The target was a CBS domain-containing protein from Nitrososphaeria.

Target sequence: MNTASTIQLWLKQIMDDSVLSVNSTVPAYEAAKLMEDSKAGAIVVLENQVPVGLVTNKDLTVKLIAHSYPADTPLRRIMSTPLISITPQTDQKTAVELMTSRKIRKLPVIDNDEVIGIVVASEIGHVENS

Starting nanobody (VHH) sequence: QVQLVESVGGLVQPGDSLRLSCAASGPTFGSEIMAWFRQVPGKEREFVSHISRNGRTKYADSVEGRFTISRDSAKRTVYLQMNTLAPEDTAAYYCAAGNIWMASKLRESFVDSWGQGTLVTVSS

Predicted structure:
């Protein structure tokens, strides 16, 4: 029986599957252009086809612009690392606890080294799970 | 730079099957995403299907269940198996490759390389 299609219901309801993944050598200005259309305000960074980091609007502001780095700075120099992510089988309580404990607002969903979507804290409940 | 060469299409009858192939060459066959698009004359090019490096697939609603995308890394080739063809499937079919991955339907603007296209005609 194929289990590859098992995705938690809460993820089916709120996960953004249009999040982009790009190579770590992509320049920051290109990532910013790609993020202009992104609902999640983030882009996942790959090295050797493996998700390794995340670039958010805050990363661009704080790590690039605030330090006057060139617009063509590669993403690997400004990305948030290590990448903190969840799987399609991760329950909502675990995801909320992870966001809270790691002080992050965005969680890529990764299945077998592929990004299938991203979850943003504002779109999930921060209420306790009973 | 990836170069893409599609197989010859064809003229077929409604209900027939046809398999397109796309040979990829250049320094990086392993593009993050390989795809098929199609264009009916006078219309915008539209998404048909894509496949990731790891074999994860996505299909346009109009072809899901009838078309199958696959890849063979040893042959550096991407395939589109088209079953139960209908006159509305008549179009120029384009192989595409990109280095931007997304799980949702690939947008044309993220394609880095295009094949020259091949005509598939399903008689009415």

Every effect described here was computed from a predicted structure, and nothing was measured.

## Design 1: position 104

The edit put histidine in place of Ser104 in the binder's CDR3. The serine had rested against target Asp17 and Ser18, its backbone hydrogen-bonded to that of Asp17.

Predicted affinity fell sharply, and the binder could not be placed reliably. The ring may have been too bulky so close to this target loop.

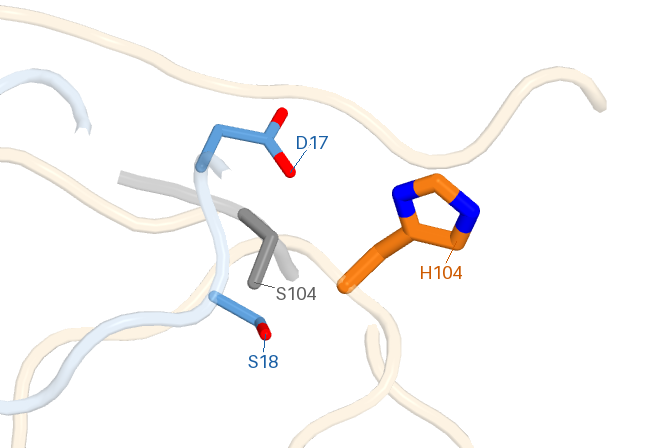
Histidine (orange) in place of binder Ser104 (gray), with target Asp17 and Ser18 in blue. These views use one predicted model apiece and draw its polar contacts as dashes; the text follows the consensus of the predictions, so the two can differ.

## Design 2: position 101

The starting design received phenylalanine in place of Trp101 in CDR3. The tryptophan had lain against target Ser21, pairing with it backbone to backbone, while its side chain hydrogen-bonded to the backbone of target Val115.

Predicted binding was much weaker, with no dependable binding mode. Phenylalanine is aromatic but lacks the indole NH, which suggested that the bond to Val115 mattered.

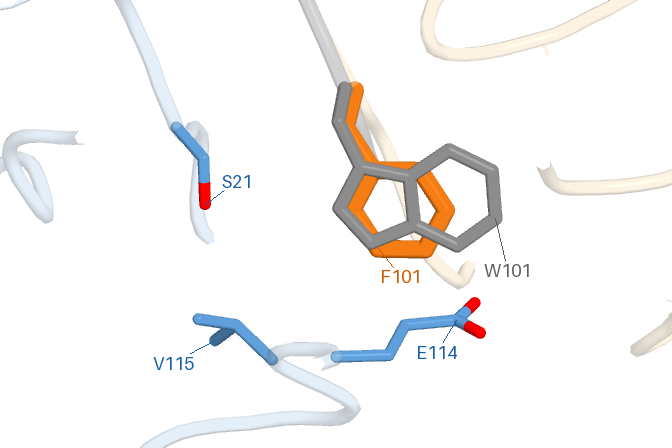
Phenylalanine in place of binder Trp101, with target Ser21, Glu114 and Val115.

## Design 3: positions 32, 53 and 110

This design had valine in place of Glu32, aspartate in place of Arg53 and isoleucine in place of Phe110. The glutamate had touched target Leu46, the arginine had hydrogen-bonded to target Gln49, and the phenylalanine had covered target Leu20 and Leu34.

Predicted affinity dropped far below that of the start, leaving the contacts uncertain. Aspartate may have suited this acidic surface poorly, but its effect could not be separated from the others.

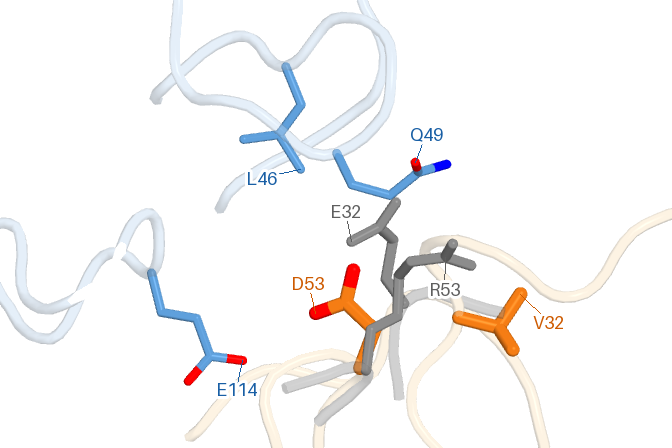
Aspartate in place of binder Arg53 and valine in place of Glu32, with target Leu46, Gln49 and Glu114.

## Design 4: positions 56, 100 and 104

The edits were lysine in place of Arg56, phenylalanine in place of Ile100 and asparagine in place of Ser104. The arginine had formed salt bridges with target Asp111 and Glu114, the isoleucine had sat on target Leu20, Val22 and Leu34, and the serine had adjoined target Asp17.

The result was far weaker predicted binding and no trustworthy arrangement of the complex. Lysine's shorter reach or crowding by the other new side chains could have been responsible.

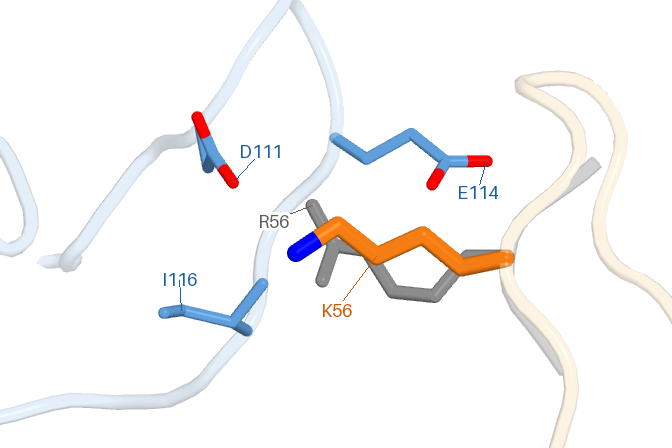
Lysine in place of binder Arg56, with target Asp111, Glu114 and Ile116.

## Design 5: position 100

Alanine in place of Ile100 was tried alone on the starting design. The isoleucine had met the hydrophobic patch of target Leu20, Val22 and Leu34.

Predicted affinity fell steeply, and the binder's position became uncertain. A methyl group was probably too small to cover the patch or support the shape of CDR3.

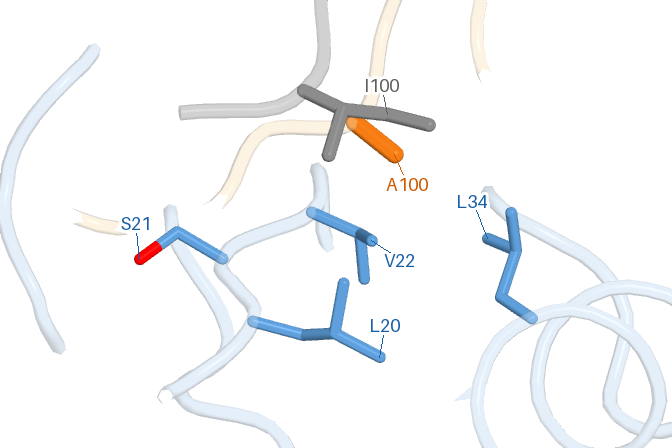
Alanine in place of binder Ile100, with target Leu20, Ser21, Val22 and Leu34.

## Design 6: positions 54, 100 and 101

This design combined glycine in place of Asn54, threonine in place of Ile100 and tyrosine in place of Trp101. The asparagine, in CDR2, had hydrogen-bonded to the backbone of target Asn112. The isoleucine had occupied the hydrophobic patch, and the tryptophan had linked target Ser21 and Val115.

Predicted binding was stronger, and all three edits were carried forward in the best design so far. Gly54 made no consistent contact, and Thr100 only grazed the patch. Tyr101 kept the bonds to target Ser21 and Val115 and also leaned on Val115, its hydroxyl apparently standing in for the indole NH. Threonine, branched at the beta carbon like isoleucine, may have preserved a loop shape that alanine could not.

Elsewhere, binder Gly30 gained a backbone hydrogen bond to target Gln49, and binder Met102 traded contact with target Leu20 for Ser38. No edit could be credited on its own.

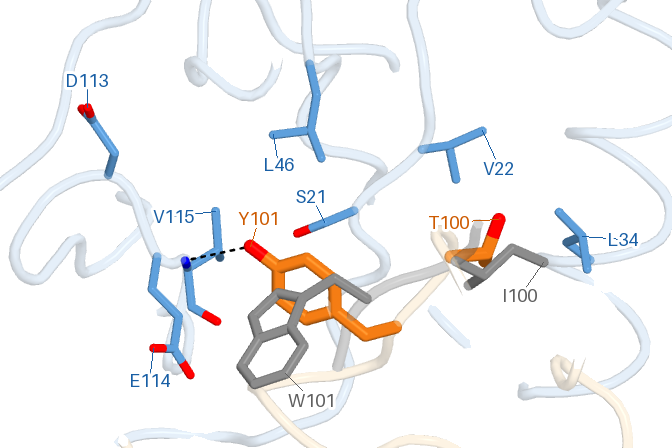
Tyrosine in place of binder Trp101 and threonine in place of Ile100, with target Ser21, Val22, Leu34 and Val115.

## Design 7: position 104

The edit was glutamate in place of Ser104, which had no persistent target contact in the best design so far.

A large fall in predicted affinity followed, and no reliable complex emerged. Glutamate may have been repelled by target Asp17, although the earlier histidine result suggested that size alone could be a problem.

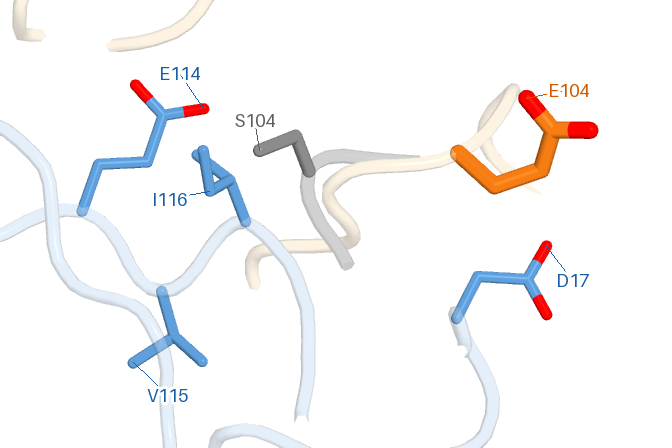
Glutamate in place of binder Ser104, with target Asp17, Glu114, Val115 and Ile116.

## Design 8: positions 56, 101 and 102

This design carried tyrosine in place of Arg56, threonine in place of Tyr101 and tyrosine in place of Met102. The arginine had paired with target Asp111 and Glu114, Tyr101 had bonded to target Ser21 and Val115, and the methionine had touched target Ser18, Val19 and Ser38.

Predicted binding was far weaker, and the binder shifted on the target. Tyr56 hydrogen-bonded to target Asp111 and the Ser5 backbone, but the salt bridges were gone. Thr101 lost the bond to target Val115, and Tyr102 merely brushed target Leu20 and Ser21. The new contacts seemingly could not offset these combined losses.

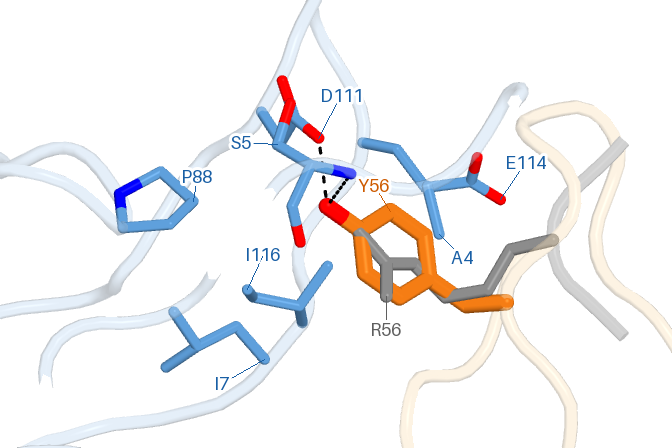
Tyrosine in place of binder Arg56, with target Ala4, Ser5, Asp111, Glu114 and Ile116.

## Design 9: position 102

Lysine went in place of Met102, the CDR3 residue that had nestled against target Ser18, Val19 and Ser38.

Predicted affinity fell a long way, with the binder's placement left in doubt. Lysine is similarly long and flexible, so the likely cost was putting a charge beside the target's hydrophobic patch.

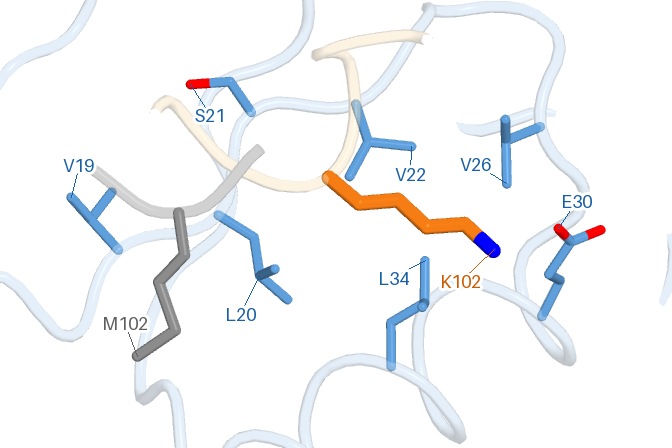
Lysine in place of binder Met102, with target Val19, Leu20, Val22 and Leu34.

## Design 10: positions 53, 104 and 105

The edits put glutamine in place of Arg53, aspartate in place of Ser104 and leucine in place of Lys105. The arginine had hydrogen-bonded to the side chain and backbone of target Gln49, while the other two had no lasting target contact.

Binding was predicted to be much weaker, and the new contacts could not be established. Each edit made the binder's net charge more negative, plausibly a disadvantage against a site rich in carboxylates.

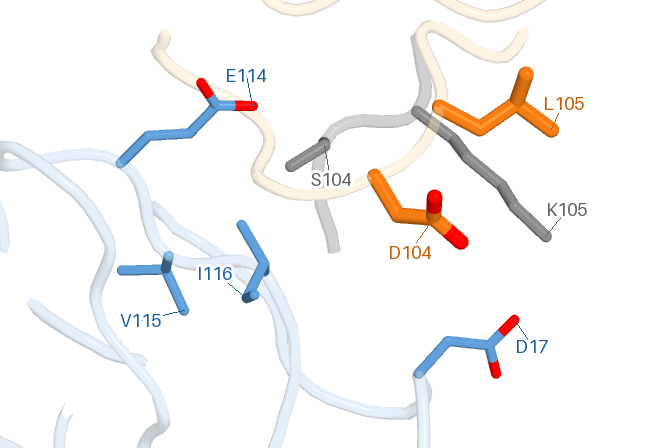
Aspartate in place of binder Ser104 and leucine in place of Lys105, with target Asp17, Glu114 and Ile116.

## Design 11: positions 52, 100 and 103

This design had alanine in place of Ser52, asparagine in place of Thr100 and tyrosine in place of Ala103. The serine had hydrogen-bonded to target Glu114, and the threonine had skimmed the hydrophobic patch. Ala103 had fitted against target Asp17 and Ile116, pairing its backbone with target Val19.

Predicted affinity fell heavily, and no convincing binding mode remained. Losing the serine hydroxyl or forcing a ring into alanine's space could have explained this, though no edit was isolated.

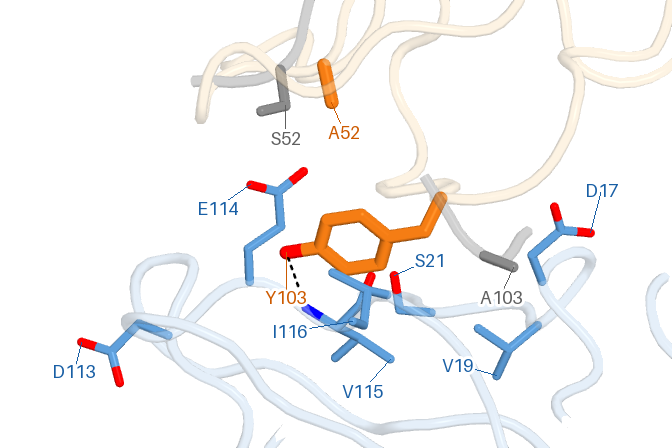
Tyrosine in place of binder Ala103 and alanine in place of Ser52, with target Asp17, Val19, Glu114 and Ile116.

## Design 12: position 53

The only edit was proline in place of Arg53 in CDR2. The arginine had lain along target Gln49, bonding to its backbone and side chain.

Predicted binding was weaker. Proline still touched Gln49 but made no hydrogen bonds to it, and binder Glu32 no longer rested on target Leu46 and Gln49. These losses probably outweighed added contacts elsewhere, such as binder Thr100 against target Val22.

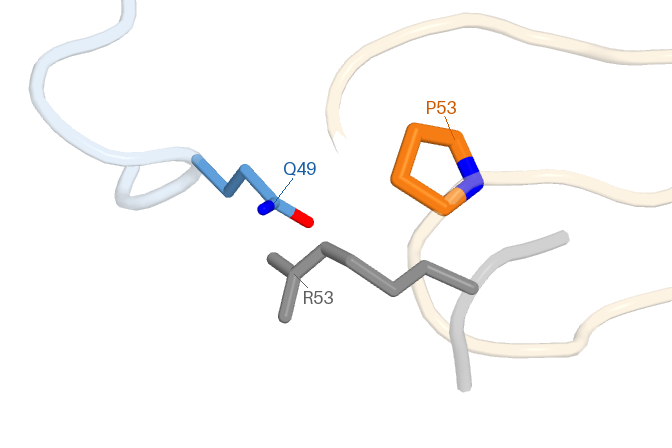
Proline in place of binder Arg53, with target Gln49.

## Design 13: position 101

Histidine was tried in place of Tyr101, which had pressed against target Ser21 and Val115 and hydrogen-bonded to the backbone of each.

Predicted affinity fell. His101 kept the backbone pairing with Ser21 and touched target Glu114, but lost Val115, while binder Gly30 and Glu32 lost contacts with target Gln49. Histidine can donate a hydrogen bond, but it was probably too short to reach where tyrosine and tryptophan had.

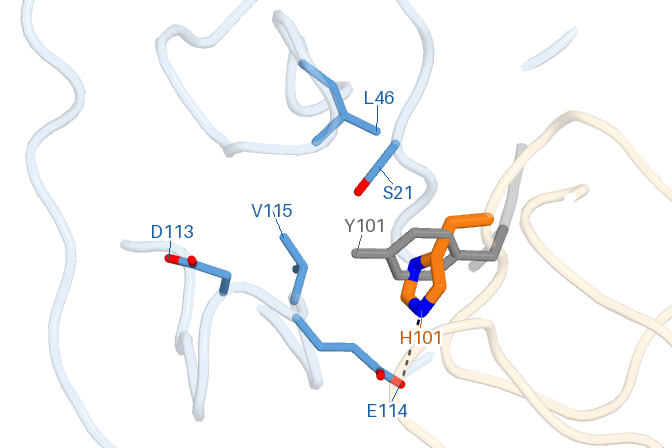
Histidine in place of binder Tyr101, with target Ser21, Glu114 and Val115.

## Design 14: positions 32, 104 and 105

This design brought together methionine in place of Glu32, asparagine in place of Ser104 and phenylalanine in place of Lys105. Only the glutamate, in CDR1, had consistently engaged the target, touching Leu46 and hydrogen-bonding to Gln49.

Much weaker predicted binding resulted, and the complex was too uncertain for its contacts to explain why. Methionine lacks glutamate's carboxylate and position 104 had again grown, so either may have contributed.

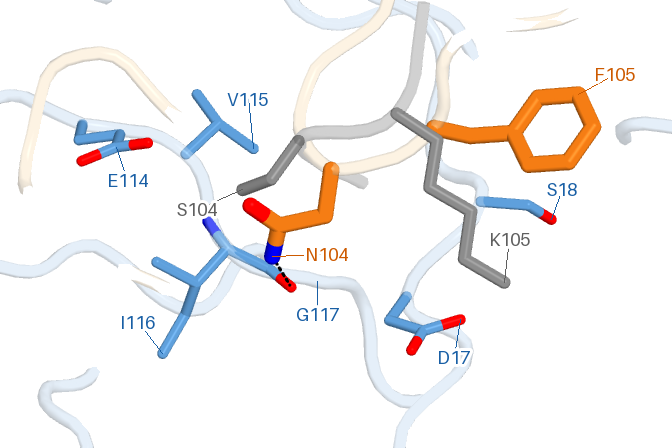
Asparagine in place of binder Ser104 and phenylalanine in place of Lys105, with target Asp17, Ser18 and Ile116.

## Design 15: position 30

The edit put aspartate in place of Gly30 in CDR1. The glycine's backbone had hydrogen-bonded to target Gln49.

Predicted affinity rose, and the edit was kept in the best design so far. Asp30 made the same backbone bond, with no new contact of its own. Farther away, binder Ser104 gained a hydrogen bond to target Asp17, and binder Arg107 gained one to the backbone of target Asp37. Replacing a flexible glycine may have steadied CDR1, but the local contacts did not explain the gain.

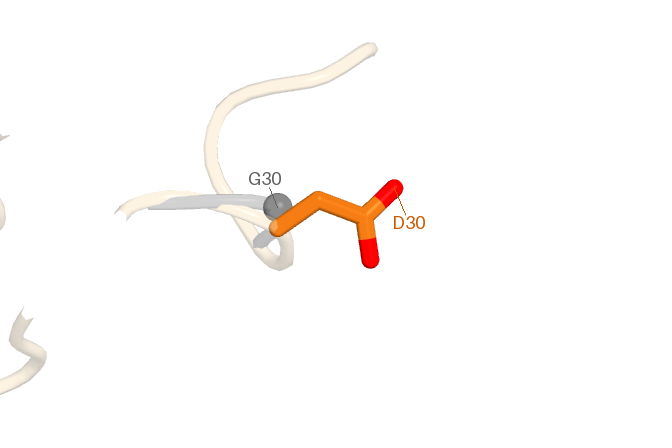
Aspartate in place of binder Gly30, with no target residue near enough to be drawn.

## Design 16: position 107

Tryptophan went in place of Arg107 in CDR3. The arginine had hydrogen-bonded to the backbone of target Asp37 and touched Ser38 in the same helix.

Predicted binding became far weaker, with no clear placement for the binder. A rigid, uncharged ring probably could not mimic arginine's flexible reach toward this acidic spot.

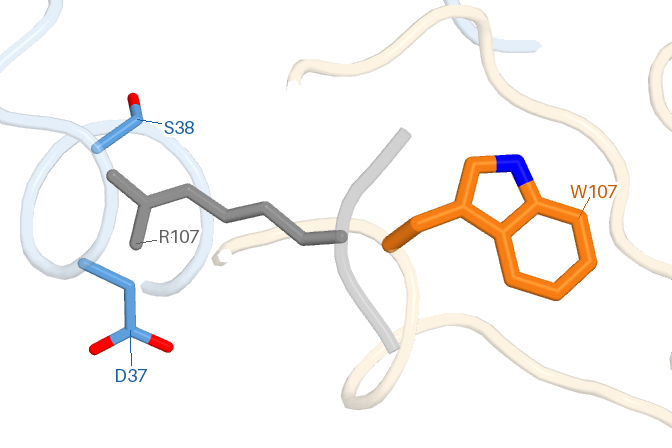
Tryptophan in place of binder Arg107, with target Asp37 and Ser38.

## What the predictions favored

Design 15 was the best overall, with aspartate in place of Gly30, glycine in place of Asn54, threonine in place of Ile100 and tyrosine in place of Trp101. Its predicted binding was far stronger than the start's, although confidence in the modelled interface was only moderate.

Final sequence: QVQLVESVGGLVQPGDSLRLSCAASGPTFDSEIMAWFRQVPGKEREFVSHISRGGRTKYADSVEGRFTISRDSAKRTVYLQMNTLAPEDTAAYYCAAGNTYMASKLRESFVDSWGQGTLVTVSS

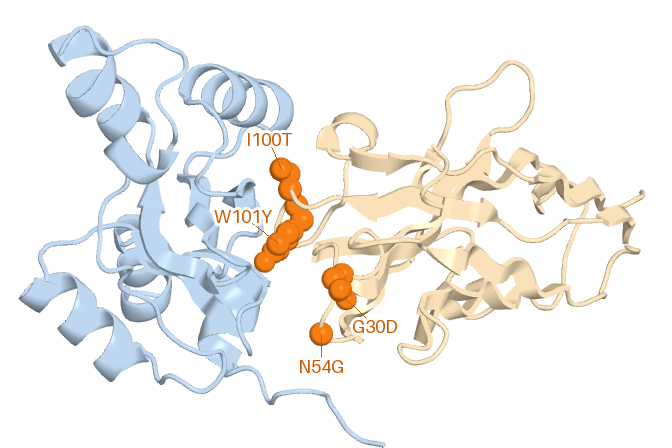
The whole final complex, with the target pale blue, the binder pale orange and side chains that differ from the start as orange spheres.

The predictions favored a CDR3 that paired its backbone with the target strand at Val19 and Ser21, through binder positions 103 and 101. Position 101 did best with an aromatic hydrogen-bond donor long enough to reach the backbone of target Val115. Around it, the better designs had a beta-branched residue at 100, uncharged methionine at 102, small side chains at 103 and 104, and Phe110 over target Leu20 and Leu34.

At the polar edges, the predictions favored binder Arg53 and Glu32 at target Gln49, binder Arg107 at target Asp37, and binder Arg56 and Ser52 facing the target's acidic Asp111 and Glu114 region. Aspartate was preferred to glycine at 30. Positions 32, 52, 54, 56, 103 and 110 were edited only in combination, so their needs were less certain.

The clearest things to avoid were alanine at 100, a ring unable to bond to target Val115 at 101, lysine at 102, a larger residue at 104, proline at 53 and tryptophan at 107.